# Fitting a helical minibinder to a DNA repair methyltransferase

The surface this binder covers is made mostly of short helices and loops, with alanines and prolines lying among charged side chains. It belongs to a bacterial methylated-DNA--[protein]-cysteine S-methyltransferase. All structures and binding effects described here are computed, not measured.

Target sequence: MKATHRGGGALPTHVTETALGWVGLVMGPRGLRYATLPRPSRAEAEAEAIAAGGSFDIADERLSDAARLIRAYAEGAPVPIESFPVDLPPCTPLQKAVWLALREIPRGEVRSYGWMAARVGRPGAARAIGRIVGSNPLPIWVPCHRVVAADGSLHGYGGGLALKERLLRLEGAPLPATTSLRA

Starting binder, 64 residues: NELFEAMEINLKEFIKTFSRLLRSLKRSKGDEEKSAIYIKALIIIVKDYLNKVETFLDELEAEQ

The two are predicted to dock like this:
């Protein structure tokens, strides 16, 4: 009788308050599977974590490490949040390449969507690249906010442009006129 | 191919999650706070799934 495998649907989950708002964290076998953007309420973060397959009934000690890291990040500390292990959900080779390349962008720097397209070897896929950057399951941990339009404009962000700007300012990144681009 | 395989996995996971949340919502009858959370989660997974379909279509177009 084969009873077990990777457990099916429920993943260990935690919601923590940060200086930016409430963040939901969902842990997979190899690291963070999902993280919410900072939300105004605990209930919103809980709903997003549950939607991502999270369960608050399952303990995982890695969640306390992740919670400490995101709280410190939200206070502006130069913590290595981009190095925390991630467990990306099922995705295409292009999605994986884009999300991994996002983690290469140093804190305090930005890159253009054109840079991303070139970095992943798909200069003709600008629309797909933009959508993939925007569909990031682990915002902040996979720093999609560090990708901006070529003219330095913020373009778009799942939590709104005000949050994207706030994250860039927290990191000390240049905003429109001083954007550093590597093509 | 890997693009279609990923989309098939996304569909299977969407159906599984939607069904689980719908059952959770049904069981939460009479608890307005829990019901509100499950309703919000259901809306989120529908929006998330729509985004995955759009990404799939954009990737498919880019391969042409």
């Amino acid at each position: 009788m084969k009873a077990t495998h990777r457990g099916g649907g429920a993943l260990p989950t935690h919601v923590t308050e940060t200086a930016l708002g409430w963040v939901g964290l969902v842990m997979g076998p190899r690291g963070l599977r999902y993280a919410t953007l900072p939300r105004p309420s605990r209930a919103e973060a809980e709903a997003e974590a549950i939607a991502a397959g999270g369960s608050f009934d399952i303990a995982d000690e890695r969640l306390s490490d992740a919670a400490r890291l995101i709280r410190a990040y939200a206070e502006g500390a130069p913590v290595p949040i981009e190095s925390f292990p991630v467990d990306l959900p099922p995705c295409t080779p292009l999605q994986k390449a884009v999300w991994l390349a996002l983690r290469e962008i140093p804190r305090g720097e930005v890159r253009s969507y054109g840079w991303m397209a070139a970095r992943v070897g798909r200069p003709g896929a600008a629309r797909a690249i933009g959508r993939i950057v925007g569909s990031n399951p682990l915002p902040i941990w996979v720093p999609c906010h560090r990708v901006v339009a070529a003219d330095g404009s913020l373009h778009g962000y799942g939590g709104g442009l005000a949050l994207k700007e706030r994250l860039l300012r927290l990191e000390g990144a240049p905003l429109p006129a001083t954007t550093s681009l590597r093509a | 191919n890997e693009l279609f395989e990923a989309m098939e996995i996304n569909l299977k996971e969407f159906i599984k999650t939607f069904s689980r949340l719908l059952r959770s919502l049904k069981r939460s009858k009479g608890d307005e706070e829990k019901s509100a959370i499950y309703i919000k989660a259901l809306i989120i997974i529908v929006k998330d799934y729509l985004n995955k379909v759009e990404t799939f279509l954009d990737e498919l177009e880019a391969e042409q």

Edits are always to the binder, and each variant is built on and compared with the incumbent, the best design so far.

## Along the starting interface

Problem: What do I44→V and I45→Y do in the middle of helix 2?

Solution: Predicted binding is weaker. In the incumbent, both isoleucines rest on target A51, and I44 also meets target A47 and E48. The variant cannot be placed reliably. Valine may reach too little or tyrosine crowd the surface, but the effects are not separated.

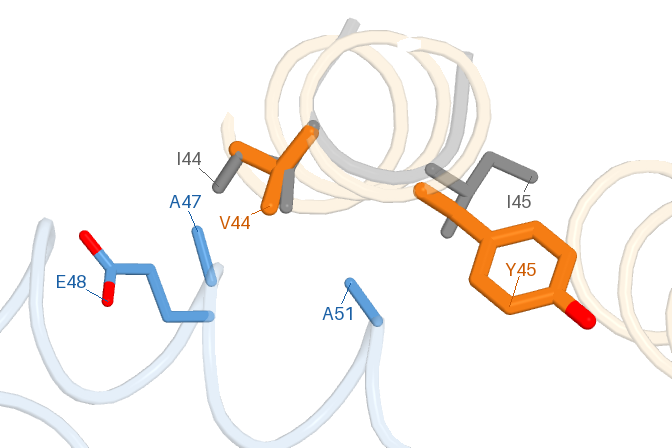
I44→V and I45→Y beside target A47, E48 and A51, with old side chains gray, new ones orange and target residues blue. Here and below, any dashes link polar atoms that lie close in one sampled model; the text goes by what most predictions agree on, which may be fewer bonds.

Problem: How do I37→V and K40→Q fare, earlier in helix 2?

Solution: The pair scores below the incumbent. Both original residues lie against target A47, and K40 also reaches target E44. The new arrangement is uncertain, though losing a methyl group, or a positive charge beside glutamate, could explain the drop.

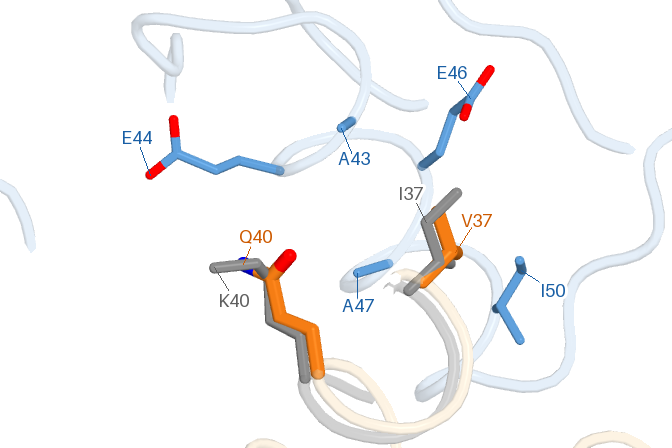
I37→V and K40→Q near target E44 and A47.

Problem: What follows from E2→F, at the start of helix 1?

Solution: It weakens predicted binding. Glutamate and phenylalanine both lean on target P93, so the contacts do not explain the loss.

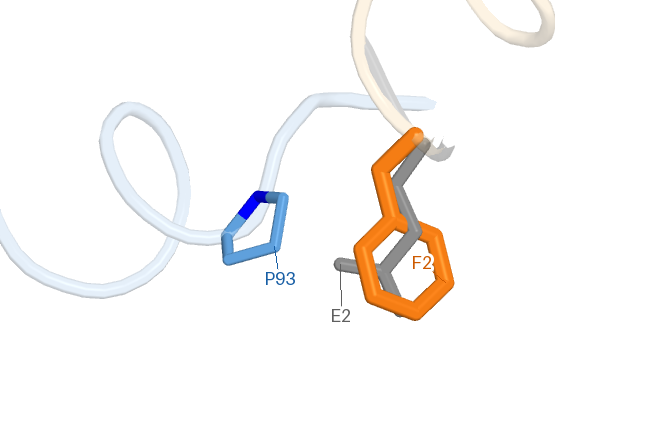
E2→F beside target P93.

Problem: How does A41→L, in helix 2, compare?

Solution: It scores below the incumbent. The alanine sits against target A51, while the leucine variant has no dependable placement. The helices probably approach too closely here for a larger side chain.

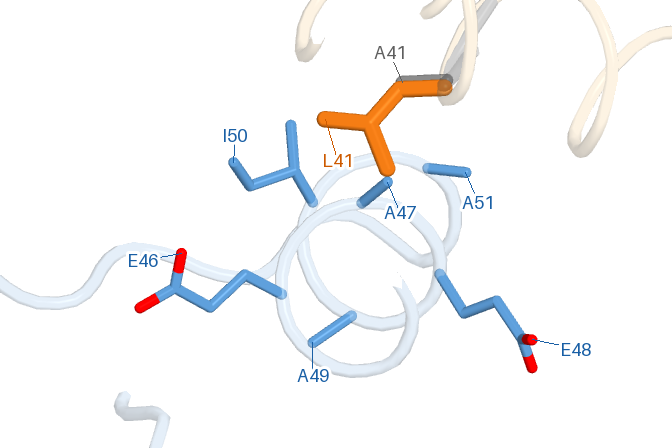
A41→L overlaid on the incumbent's pose, near target A47, I50 and A51.

Problem: What does E59→V do, late in helix 2?

Solution: Binding is predicted to be weaker. Glutamate hydrogen-bonds to target T92 and lies against target L94 and I132. Valine only grazes target A128 and I132, suggesting that both reach and a polar tip matter.

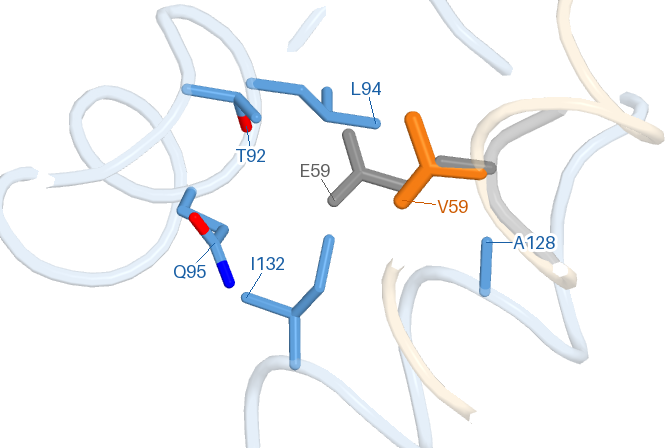
E59→V among target T92, L94, A128 and I132.

Problem: What happens when helix 2 takes both A41→M and E54→W?

Solution: The variant scores far below the incumbent. It replaces the alanine facing target A51 and the glutamate that forms a salt bridge with target R131. No trustworthy complex emerges, and this pair alone cannot show which edit is responsible.

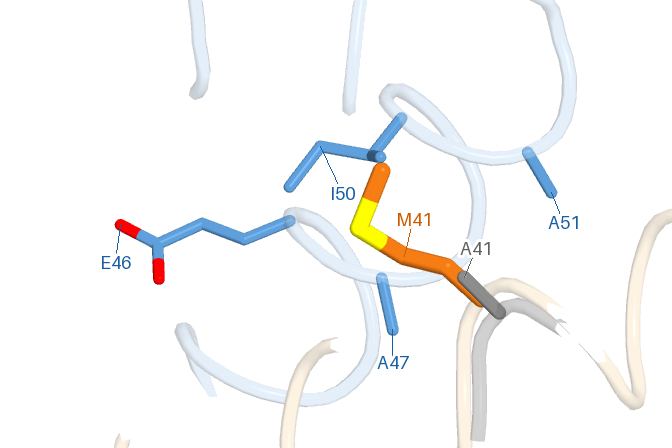
A41→M overlaid on the incumbent's pose, near target E46, A47, I50 and A51.

Problem: How does E63→Y fare, near the binder's end?

Solution: Predicted binding weakens. The glutamate only brushes target R122, and the tyrosine's placement is uncertain. A loose charge attraction may be lost, but so faint a contact explains little.

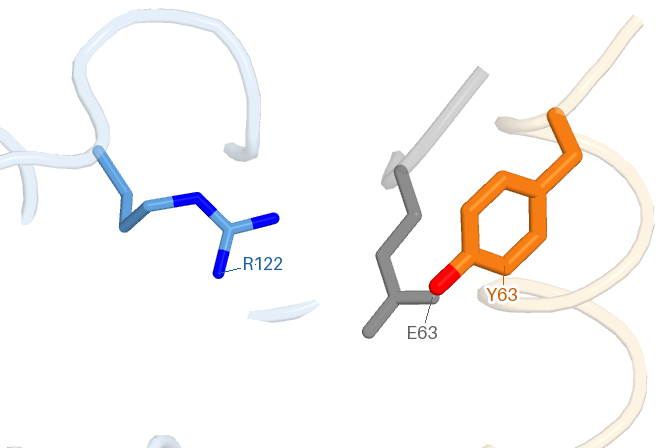
E63→Y overlaid on the incumbent's pose, beside target R122.

Problem: What does A41→M do alone?

Solution: Predicted binding is far weaker, even without E54→W. Alanine's fit against target A51 again gives way to an unreliable complex. Together with the leucine result, this suggests that position 41 has little room.

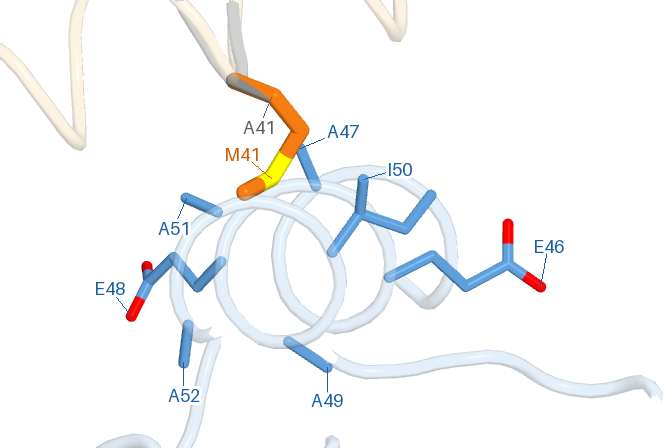
A41→M overlaid on the incumbent's pose, along target E46 to A52.

Problem: What comes of pairing E54→Y with E63→K in helix 2?

Solution: This scores below the incumbent, which remains the starting design. Tyrosine cannot keep the salt bridge to target R131, and lysine may repel target R122. Either could matter, but the variant's contacts are uncertain.

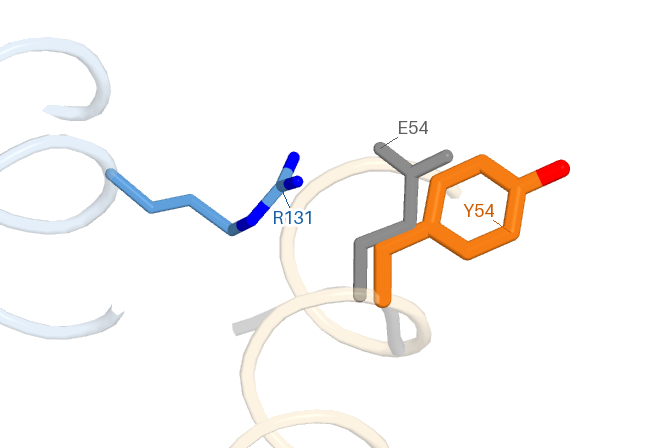
E54→Y overlaid on the incumbent's pose, beside target R131.

## Around the end of the target's alanine-rich helix

Problem: What is the effect of T17→I, in helix 1?

Solution: Predicted binding is far stronger, and the variant becomes the incumbent. Threonine scarcely reaches target A51, whereas isoleucine settles on target G53. Glycine leaves its backbone accessible, and a larger nonpolar side chain plausibly covers it better. Binder A41 also gains contact with target A47, while binder I45 loses target A51.

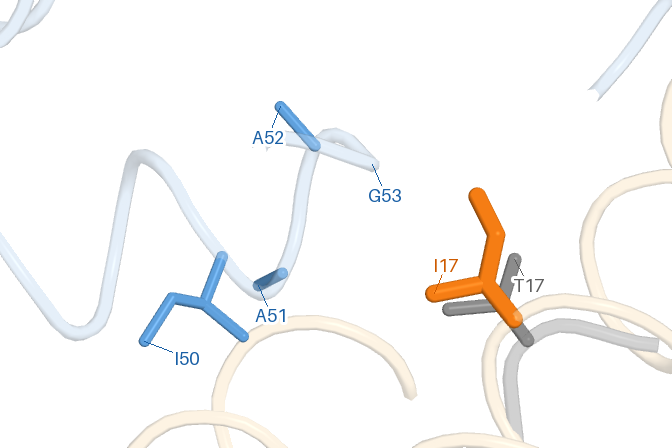
T17→I beside target I50 to G53.

Problem: How does D48→I fare, midway along helix 2?

Solution: It scores above the incumbent and is carried forward. Aspartate has no consistent partner, while isoleucine lightly brushes target Y34. Binder E59 also gains a hydrogen bond to target Q95. The benefit may come from removing a charge that is costly to shield from water.

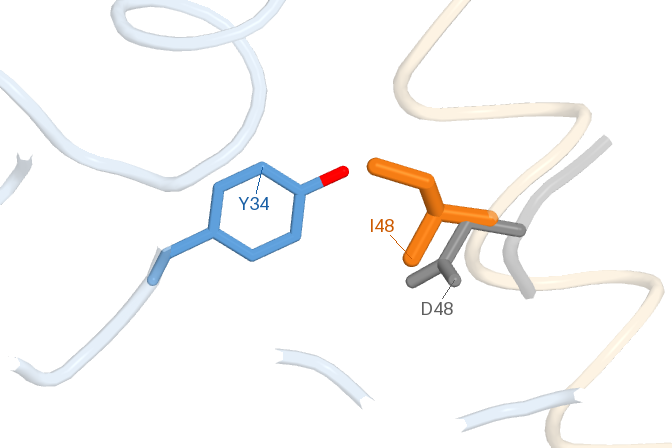
D48→I beside target Y34.

Problem: What does I17→R do in helix 1?

Solution: Predicted binding is about the same, so I17 stays. Arginine keeps the contact with target G53 and hydrogen-bonds to the backbone of target A52. However, it approaches the positive target R33, and binder R20 loses contact with target A10. These gains and costs may cancel.

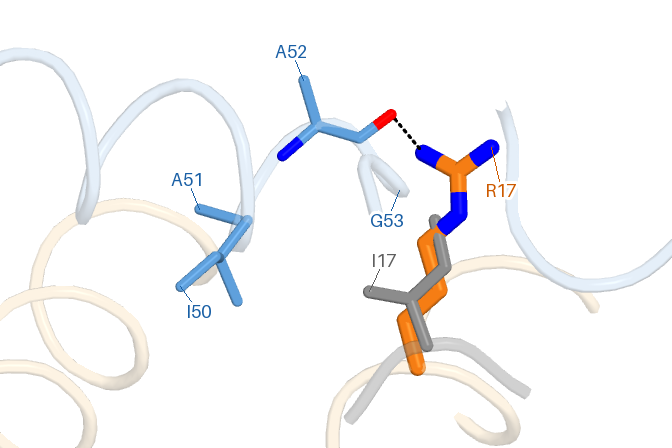
I17→R near target A52 and G53.

## The target's loops and neighboring helices

Problem: What happens with A6→V in helix 1 and I45→T in helix 2?

Solution: Together they strengthen predicted binding, and both are kept. Valine rests on target C91 and T92, which alanine only skims. Threonine lies against target A51, as isoleucine does in the starting design, and adds a hydrogen bond to its backbone. Binder L21 now meets target I50, and binder I48 settles against target Y34 and A52. Closer packing and the new bond may both help, but neither edit is tested alone.

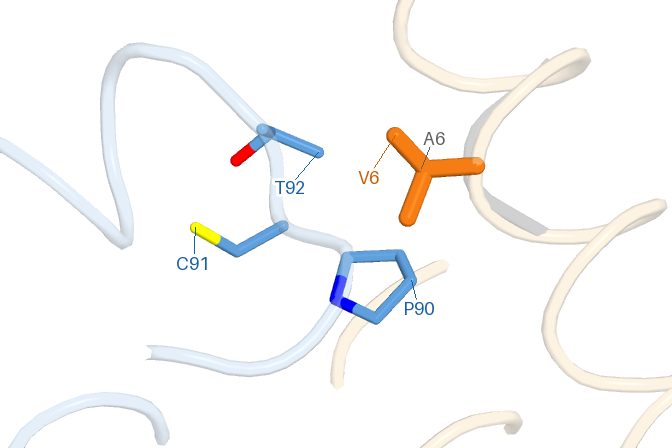
A6→V beside target P90, C91 and T92.

Problem: How does F56→N, in helix 2, compare?

Solution: It scores roughly level with the incumbent and is not kept. Phenylalanine has no lasting target contact, while asparagine hydrogen-bonds to target Q95, and binder T55 gains target I132 and S135. Perhaps offsetting this, binder D58 loses its packing against target R127 and A128, as does binder E59 against target I132.

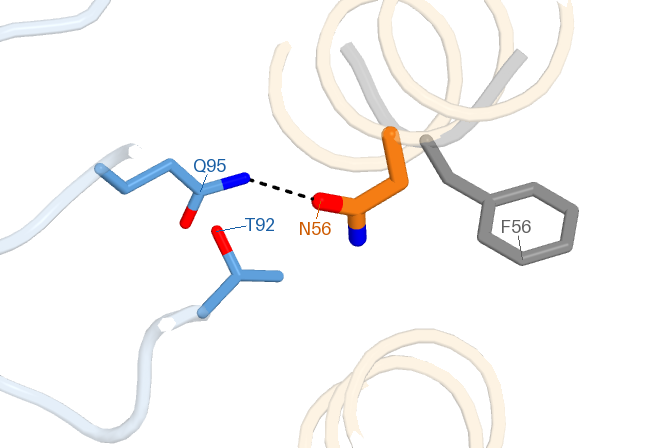
F56→N near target T92 and Q95.

Problem: What follows from E13→N, in helix 1?

Solution: Predicted binding is essentially unchanged, and E13 stays. Glutamate lies against target G7, whereas asparagine just reaches target P90, suggesting that the original contact contributes little.

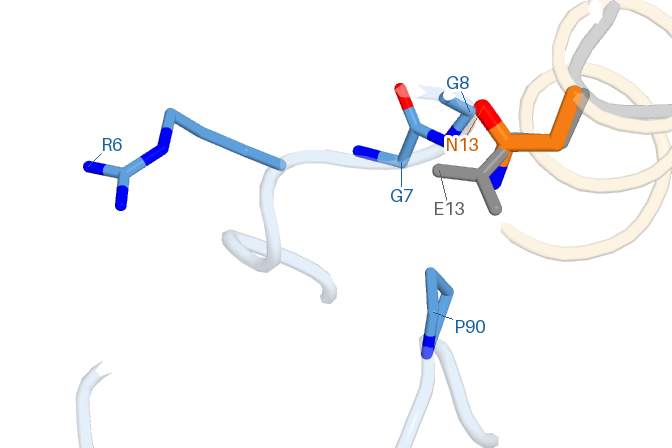
E13→N near target G7, G8 and P90.

## The whole interface

The best design carries A6→V, T17→I, I45→T and D48→I. It scores far above the start, and its interface is predicted with confidence.

Final binder: NELFEVMEINLKEFIKIFSRLLRSLKRSKGDEEKSAIYIKALIITVKIYLNKVETFLDELEAEQ

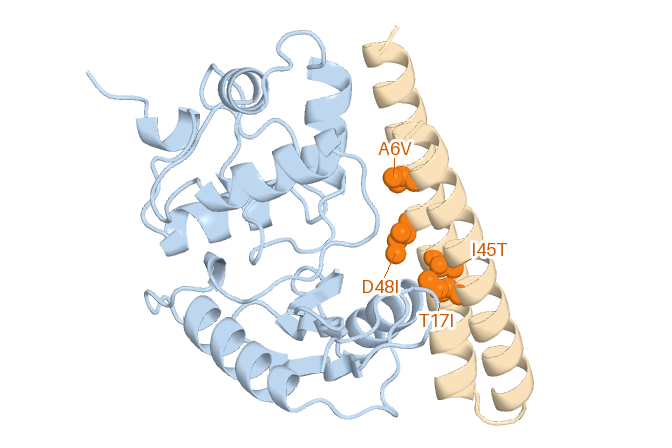
The final complex, with the target pale blue, the binder pale orange and side chains that differ from the start as orange spheres.

Around the target's alanine-rich helix, the predictions favor a close, mostly nonpolar fit: alanine at binder position 41, isoleucine over aspartate at 48, and a side chain at 17 long enough to cover target G53, whether isoleucine or arginine. Valine at 6 and a hydrogen-bonding threonine at 45 are favored as a pair. Keeping binder I37, K40 and I44 is supported only by paired edits.

Toward the end of helix 2, the predictions favor acidic side chains. Binder E59 hydrogen-bonds to target T92 and Q95, and binder E54 and D58 form salt bridges with target R131, D58 also with target R127, though neither E54 nor D58 is edited alone. The predictions disfavor phenylalanine at 2, valine at 59, tyrosine at 63 and, above all, bulk at 41.